The target is a bacterial anti-sigma factor antagonist, or possibly one domain of it: MELSEKKAGKVTVLTLDGRLDASSATDFKDTIKRLIGNNEKFLVIDMKDVTFVDSTGLGGLISCLRNINKANGEIKISSLRDDVRAIFELTRLHSLFEIFHDEQTAVAHFED

The starting design is an antibody Fv: VH: QVQLVQSGAEVKKPGSSVKVSCKASGYIFTGYYIHWVRQAPGQGLEWMGWIEPYDGKTQYNEKFKGRVTITADKSTSTAYMELSSLRSEDTAVYYCARGHNFLKYWGQGTTVTVSS VL: DIQMTQSPSSLSASVGDRVTITCKASQNIIEALAWYQQKPGKAPKSLISSFNKLQSGVPSRFSGSGSGTDFTLTISSLQPEDFATYFCQQYFDLPYTFGQGTKVEIK

A model of the two together, with the target as the first chain:
Amino acid sequence: MELSEKKAGKVTVLTLDGRLDASSATDFKDTIKRLIGNNEKFLVIDMKDVTFVDSTGLGGLISCLRNINKANGEIKISSLRDDVRAIFELTRLHSLFEIFHDEQTAVAHFED
Amino acid sequence: QVQLVQSGAEVKKPGSSVKVSCKASGYIFTGYYIHWVRQAPGQGLEWMGWIEPYDGKTQYNEKFKGRVTITADKSTSTAYMELSSLRSEDTAVYYCARGHNFLKYWGQGTTVTVSS
Amino acid sequence: DIQMTQSPSSLSASVGDRVTITCKASQNIIEALAWYQQKPGKAPKSLISSFNKLQSGVPSRFSGSGSGTDFTLTISSLQPEDFATYFCQQYFDLPYTFGQGTKVEIK
Repeated sequence: MELSEKKAGKVTVLTLDGRLDASSATDFKDTIKRLIGNNEKFLVIDMKDVTFVDSTGLGGLISCLRNINKANGEIKISSLRDDVRAIFELTRLHSLFEIFHDEQTAVAHFED
Repeated sequence: QVQLVQSGAEVKKPGSSVKVSCKASGYIFTGYYIHWVRQAPGQGLEWMGWIEPYDGKTQYNEKFKGRVTITADKSTSTAYMELSSLRSEDTAVYYCARGHNFLKYWGQGTTVTVSS
Repeated sequence: DIQMTQSPSSLSASVGDRVTITCKASQNIIEALAWYQQKPGKAPKSLISSFNKLQSGVPSRFSGSGSGTDFTLTISSLQPEDFATYFCQQYFDLPYTFGQGTKVEIK
């Protein structure tokens, strides 16, 4: 899984490309810890190019949500593919996250 | 700056219908669900359903299935809730609220009184 | 449907008191719980999401705790503006459901 970052004002957009699973969850969590350590705590996780998610990957997302909340930040998800969205729904994880159809809409809805 | 402004109070007879509007502003209308929640006098809150304005998909509380219709007009950033076959126990304040999951912003409420 | 049961239904308290309100879900809702404050004639106001995440502009005397099925809203030092009715809400599964409310009144 490849990770790329960009800034949109106070928001950092982290784009995930590939599989969010046991092989990639550690790199993902380490990236989030680094962003928090740099006081980058307003995050959009763009998942338009995520093709697969397993339970370890979902656990990584929950861990990131908790760490961002501890830092008084905010995390949003954008652009889930239908099959990945279905996995979120089966596990009820869609209830824990704000999920947007596109990155631009997610970025536009952070509080002052 | 996020605002949800609802239509005015209504008095209705049993067996009729009511349609309440909720005009949204200060955000991207298609980015969030619009929920409808009611509160009968002296009672708690009751979730009625939601609409995704992005594609018009809806979910309804089964209690109201067949009587409630929720719609949205993207061109006017307005959601509507229509409740049919009104009964006296439908007398309540009806709220629209914006959220994905929890209800962060609320309209001012619309009082609907059903009396014979 | 997930039933949400609040305790107590009402309480009387003085300014400066510590107030604790509990909310119990009929099944595990993980962390998908919100708290709302409602004053007479007004729409509810969101206080807390994700069981313990304070909403913007909410005073730090409000806090949430718990997990799974048992949740608590605490007001550490009650202020005059805190006399209101408080509701919990689960958003884990449809239909979303609320507790019956807890009215906090002046003693």

Binder residues carry H: (heavy) or L: (light) and are numbered sequentially along each chain; unprefixed residues belong to the target. Every structure and binding outcome here is a computer prediction, with nothing measured.

The heavy chain lies along the target's F97–H101 loop and the helix bearing T105 and H109. The light chain meets R66, G73, R92 and S95. Each variant is compared with its parent, the best design so far.

## Variant 1

Problem: L:Y91, in CDR-L3, packs against S95. How does L:Y91->W affect the predicted favourability of binding?

Solution: It goes down sharply, and no reliable pose emerges. Tryptophan's double ring may be too broad for the space beside S95.

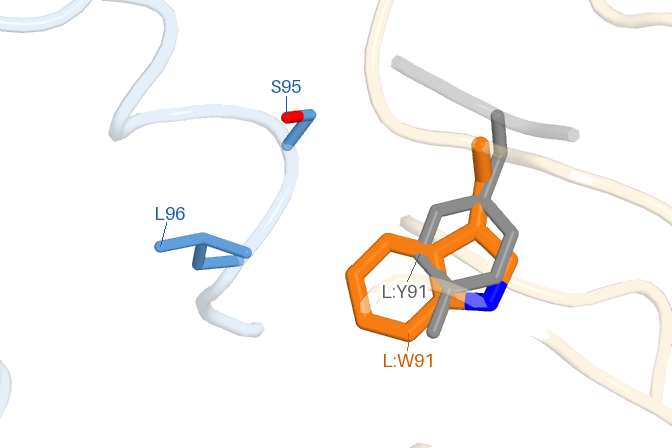
L:Y91->W near S95 and L96, with the old side chain gray, the new one orange and target residues blue. Here and below, any dashes link polar atoms that lie close in one sampled model; the description keeps to bonds found in a majority of the models.

## Variant 2

Problem: H:Y54, in CDR-H2, rests on H101, while L:S56, in CDR-L2, grazes E111. Is predicted binding impaired by H:Y54->K + L:S56->T?

Solution: Yes, severely, and the antibody cannot be placed with confidence. Losing an aromatic face against histidine is a plausible cause, but neither replacement is tested alone.

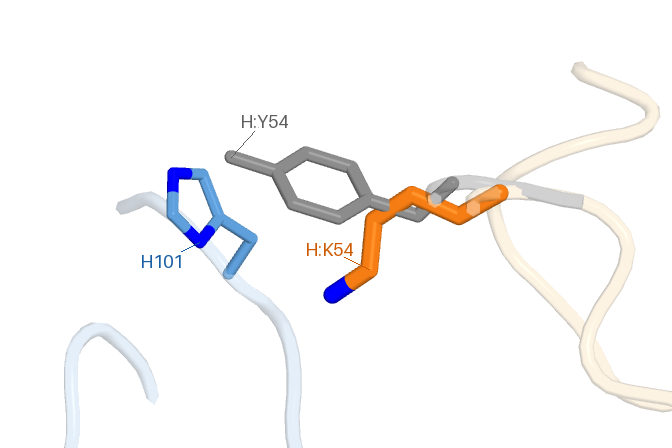
H:Y54->K beside target H101.

## Variant 3

Problem: H:E52, in CDR-H2, hydrogen-bonds to H101. H:N101, in CDR-H3, touches S95 and bonds to the backbone of S95 and F97. What does H:E52->L + H:N101->R do to the modelled strength of the complex?

Solution: It weakens it greatly, leaving the pose uncertain. Leucine's side chain cannot hydrogen-bond, and arginine may overshoot a backbone that asparagine just reaches.

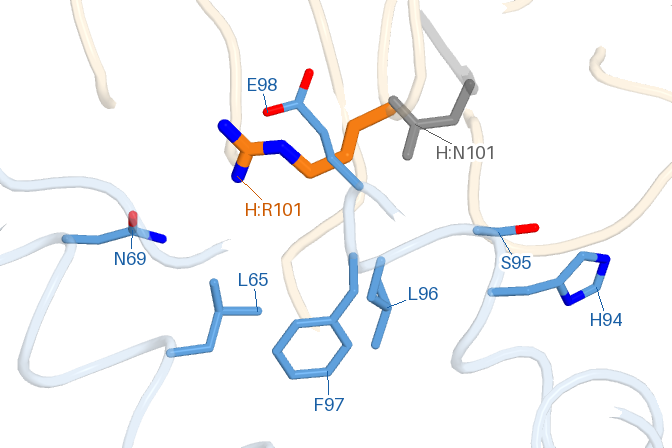
H:N101->R with nearby target residues, including S95, L96 and F97.

## Variant 4

Problem: H:G31, in CDR-H1, brushes target F100 and T105. What is the expected outcome of H:G31->L?

Solution: Probably much diminished binding, with no dependable pose. There may be no room for leucine, or the loop may need glycine's flexibility.

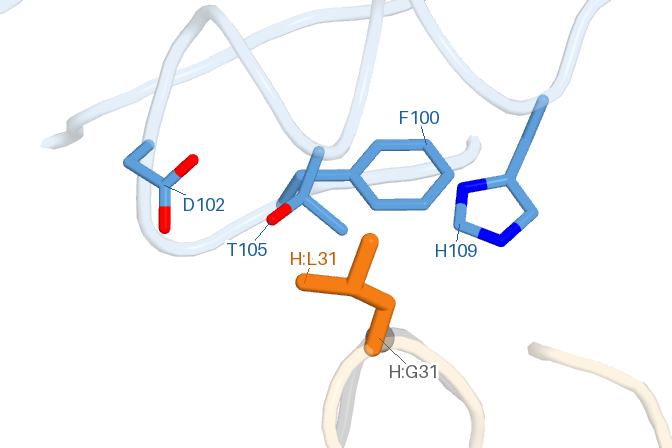
H:G31->L laid onto the parent's pose, near target F100, D102, T105 and H109.

## Variant 5

Problem: H:H100, in CDR-H3, lies against target E98, I99 and F100, and H:N101 bonds to the S95 and F97 backbone. Would H:H100->V + H:N101->M change predicted binding?

Solution: Yes, it becomes far weaker, and no convincing complex forms. A flat ring and a hydrogen-bonding amide vanish together, so either loss could be responsible.

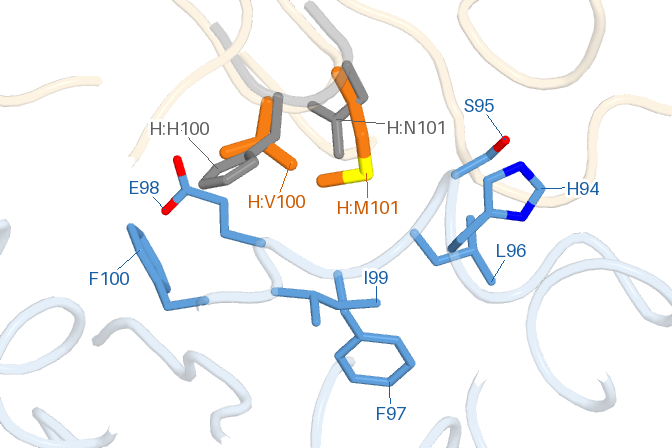
H:H100->V + H:N101->M against the target stretch from H94 to F100.

## Variant 6

Problem: In CDR-L3, L:F92 packs against R92 and L:D93 forms a salt bridge with it. True or false: L:F92->Q + L:D93->Y strengthens predicted binding.

Solution: False; it gets much weaker, and the pose is unresolved. The arginine loses both a nonpolar neighbour and a countercharge, which may together explain the drop.

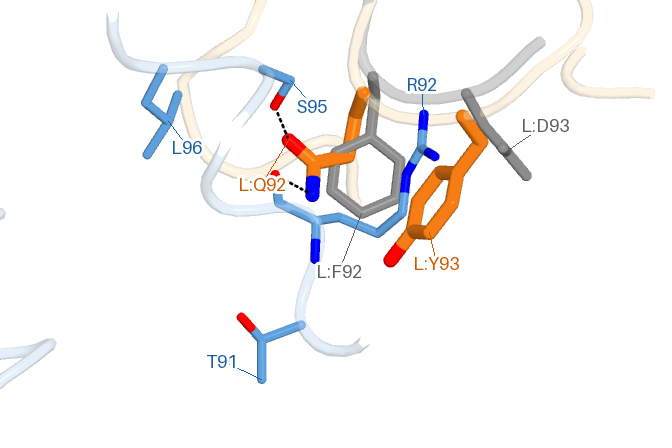
L:F92->Q + L:D93->Y near T91, R92, S95 and L96.

## Variant 7

Problem: H:H100 covers target E98–F100, and L:D93 pairs with R92. How is the computed favourability of binding affected by H:H100->Y + L:D93->N?

Solution: It falls steeply, with no trustworthy pose. Neutral asparagine gives up the salt bridge, and tyrosine may be too long for its site. Their effects cannot be separated.

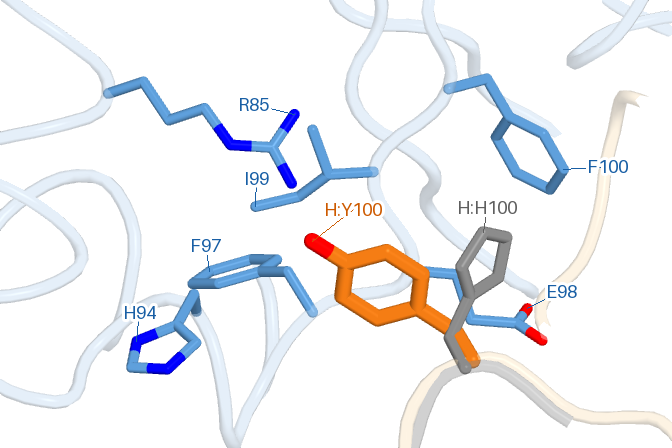
H:H100->Y near R85, H94 and the target's F97–F100 stretch.

## Variant 8

Problem: H:H100 rests on target E98–F100, while L:I30, in CDR-L1, has no steady contact. Is predicted binding impaired by H:H100->F + L:I30->L?

Solution: Not at all; it is enhanced, and this variant becomes the parent. H:F100 keeps the same partners, L:L30 grazes L93, and H:Y32 gains packing on E98. A less polar ring may suit target I99 and F100, though the two replacements share the credit.

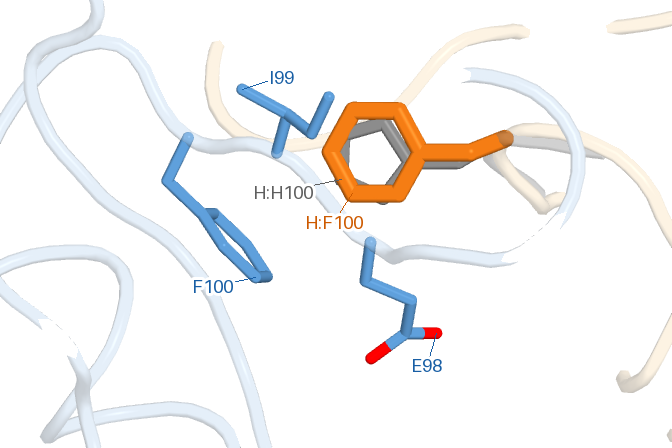
H:H100->F against target E98, I99 and F100.

## Variant 9

Problem: H:I28, in CDR-H1, packs on T105 and H109, and its backbone bonds to H109. What does H:I28->Y do to the predicted strength of the complex?

Solution: It weakens it greatly. Tyrosine meets A108 and H109, without the T105 contact or backbone bond, and H:Y32 loses its packing and hydrogen bond with E98. The bulky ring may push the loop out of position.

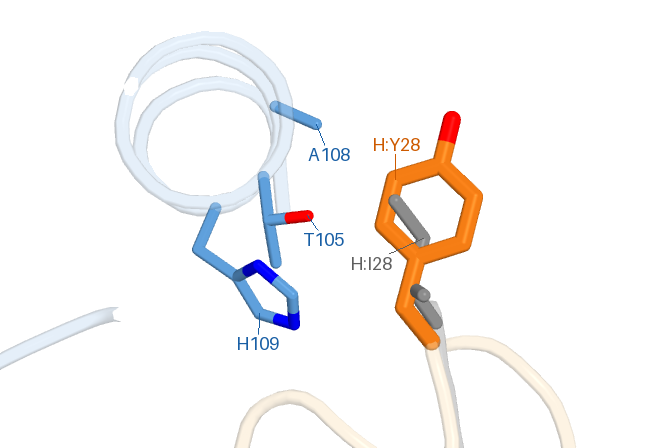
H:I28->Y beside T105, A108 and H109.

## Variant 10

Problem: L:S50, in CDR-L2, makes only slight contact with N69. What is the expected outcome of L:S50->Y?

Solution: Probably improved binding, so the replacement is kept. Tyrosine packs against L65, R66 and L96. Its ring likely covers a nonpolar helical patch beyond serine's reach.

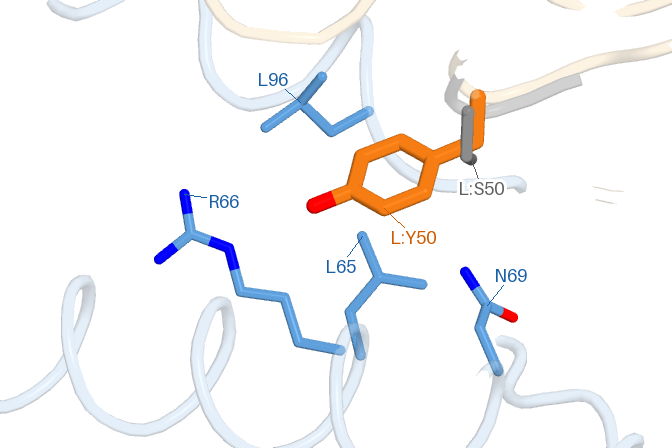
L:S50->Y among L65, R66, N69 and L96.

## Variant 11

Problem: H:I28 holds T105 and H109, while L:K53, in CDR-L2, hydrogen-bonds to N69 and the G73 backbone. Would H:I28->Y + L:K53->N bind any differently from the parent in the model?

Solution: Yes, far more weakly, with no settled pose. Asparagine may fall short of lysine's partners, but H:I28->Y is already costly alone, so this says little about L:K53.

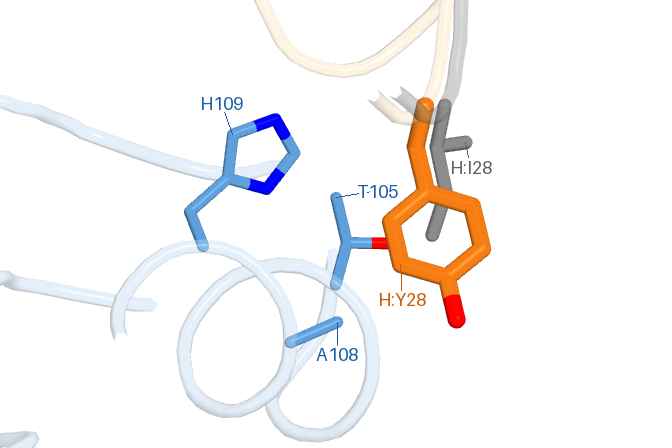
H:I28->Y near T105, A108 and H109.

## Variant 12

Problem: H:Y32, in CDR-H1, hydrogen-bonds to E98 and packs on target E98, F100 and H109. True or false: H:Y32->H strengthens predicted binding.

Solution: False; it gets much weaker. Histidine retains only H109, and L:Y91 loses its packing on S95. The shorter side chain apparently cannot bridge the target's loop and helix.

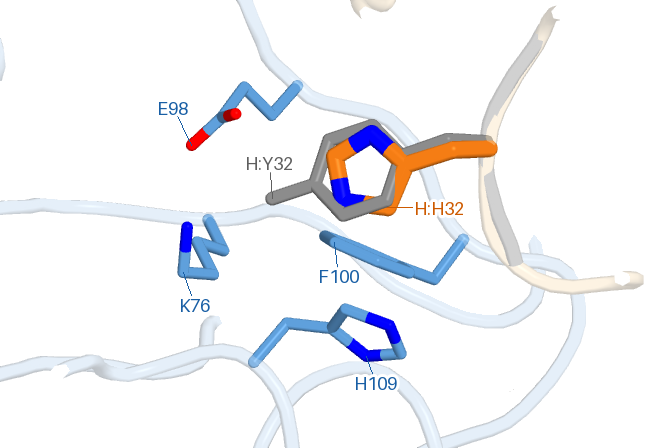
H:Y32->H with target K76, E98, F100 and H109.

## Variant 13

Problem: In this parent, H:E52 only skims H101, and L:F92 leans on R92. How does H:E52->D + L:F92->I affect the predicted favourability of binding?

Solution: It goes up, and both replacements are carried forward. H:D52 hydrogen-bonds to H101. L:I92 still packs on R92, and both it and L:Y91 gain backbone hydrogen bonds to S95. The shorter acid may align better and the smaller hydrophobe may let CDR-L3 settle closer, but neither is isolated.

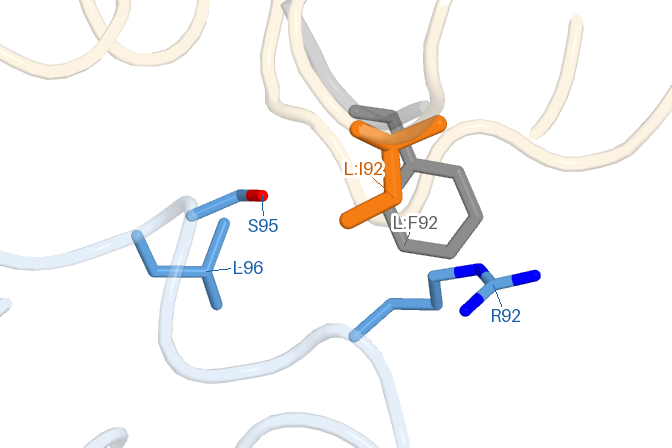
L:F92->I near R92, S95 and L96.

## Variant 14

Problem: In CDR-H1, H:Y27 brushes H109, while H:I28 packs on T105 and H109 and bonds to the latter through its backbone. Is predicted binding impaired by H:Y27->V + H:I28->P?

Solution: No, it is about the same, and the parent stays. Both new residues pack on H109, and proline also meets A108. H:K104 gains salt bridges to E74 and E98 but nears the like-charged K76. The gains may offset the lost T105 contact and backbone bond.

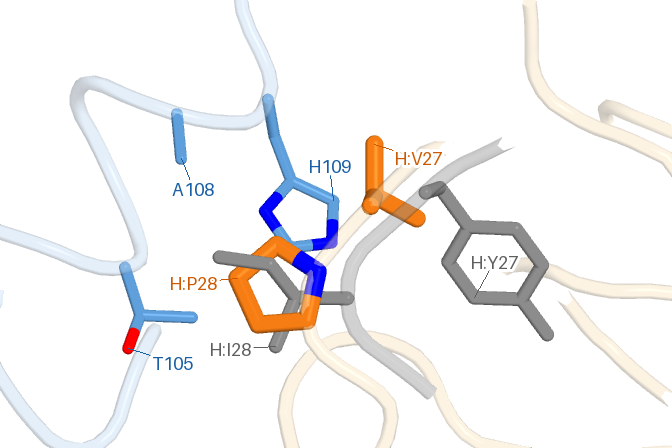
H:Y27->V + H:I28->P beside T105, A108 and H109.

## Variant 15

Problem: H:F100 packs against target E98, I99 and F100. What does H:F100->W do to the computed strength of the complex?

Solution: It weakens it greatly. Tryptophan keeps E98 and I99 and bonds to the F97 backbone, but loses target F100, while H:N101 loses its own bond to F97. The larger ring seems to disturb its neighbour.

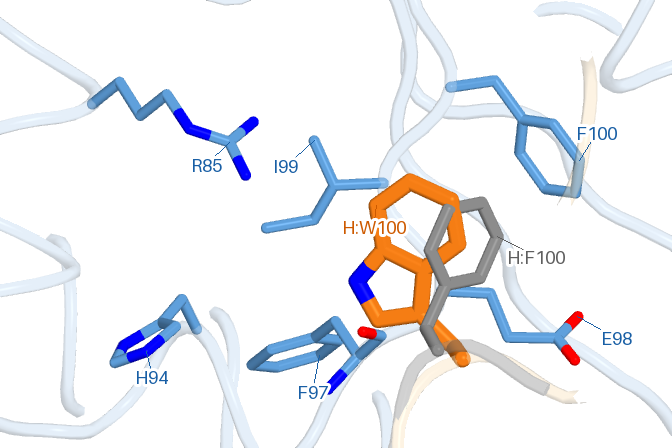
H:F100->W near R85, H94 and the target's F97–F100 stretch.

## What the target favours

The best design is variant 13, with a confidently modelled interface and far better predicted binding than the start. It carries H:E52->D + H:H100->F + L:I30->L + L:S50->Y + L:F92->I.

Its sequence is: VH: QVQLVQSGAEVKKPGSSVKVSCKASGYIFTGYYIHWVRQAPGQGLEWMGWIDPYDGKTQYNEKFKGRVTITADKSTSTAYMELSSLRSEDTAVYYCARGFNFLKYWGQGTTVTVSS VL: DIQMTQSPSSLSASVGDRVTITCKASQNILEALAWYQQKPGKAPKSLISYFNKLQSGVPSRFSGSGSGTDFTLTISSLQPEDFATYFCQQYIDLPYTFGQGTKVEIK

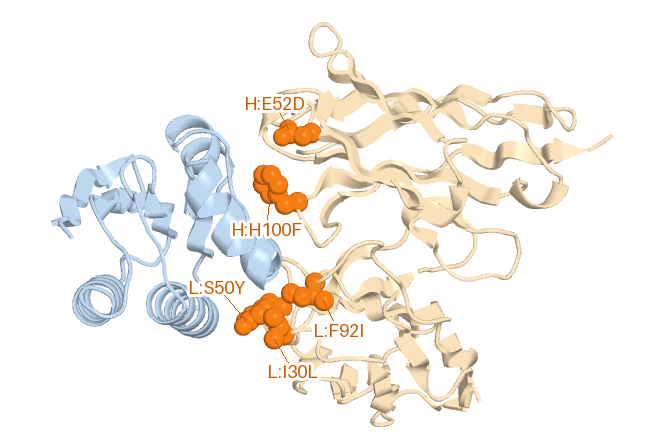
The final complex, with the target pale blue, the binder pale orange and side chains that differ from the start as orange spheres.

The predictions favour closely fitted rings: H:Y32 bridging target E98, F100 and H109, phenylalanine at H:100 on the E98–F100 loop, L:Y91 against S95, and tyrosine at L:50 over L65, R66 and L96. They also favour glycine at H:31 and a compact nonpolar residue at H:28.

Evidence from paired replacements is less direct. It supports H:N101 bonding to the S95 and F97 backbone, H:D52 and H:Y54 at target H101, and L:I92 and L:D93 offering a hydrophobe and an acid to R92. The salt bridges from L:E31 to R66 and H:K104 to E111 are present but untested.

The predictions argue against tryptophan at L:91 or H:100, tyrosine at H:28, leucine at H:31 and histidine at H:32. Added bulk pays off at L:50, where a small side chain leaves nonpolar surface uncovered, and tends to cost where the fit is already close.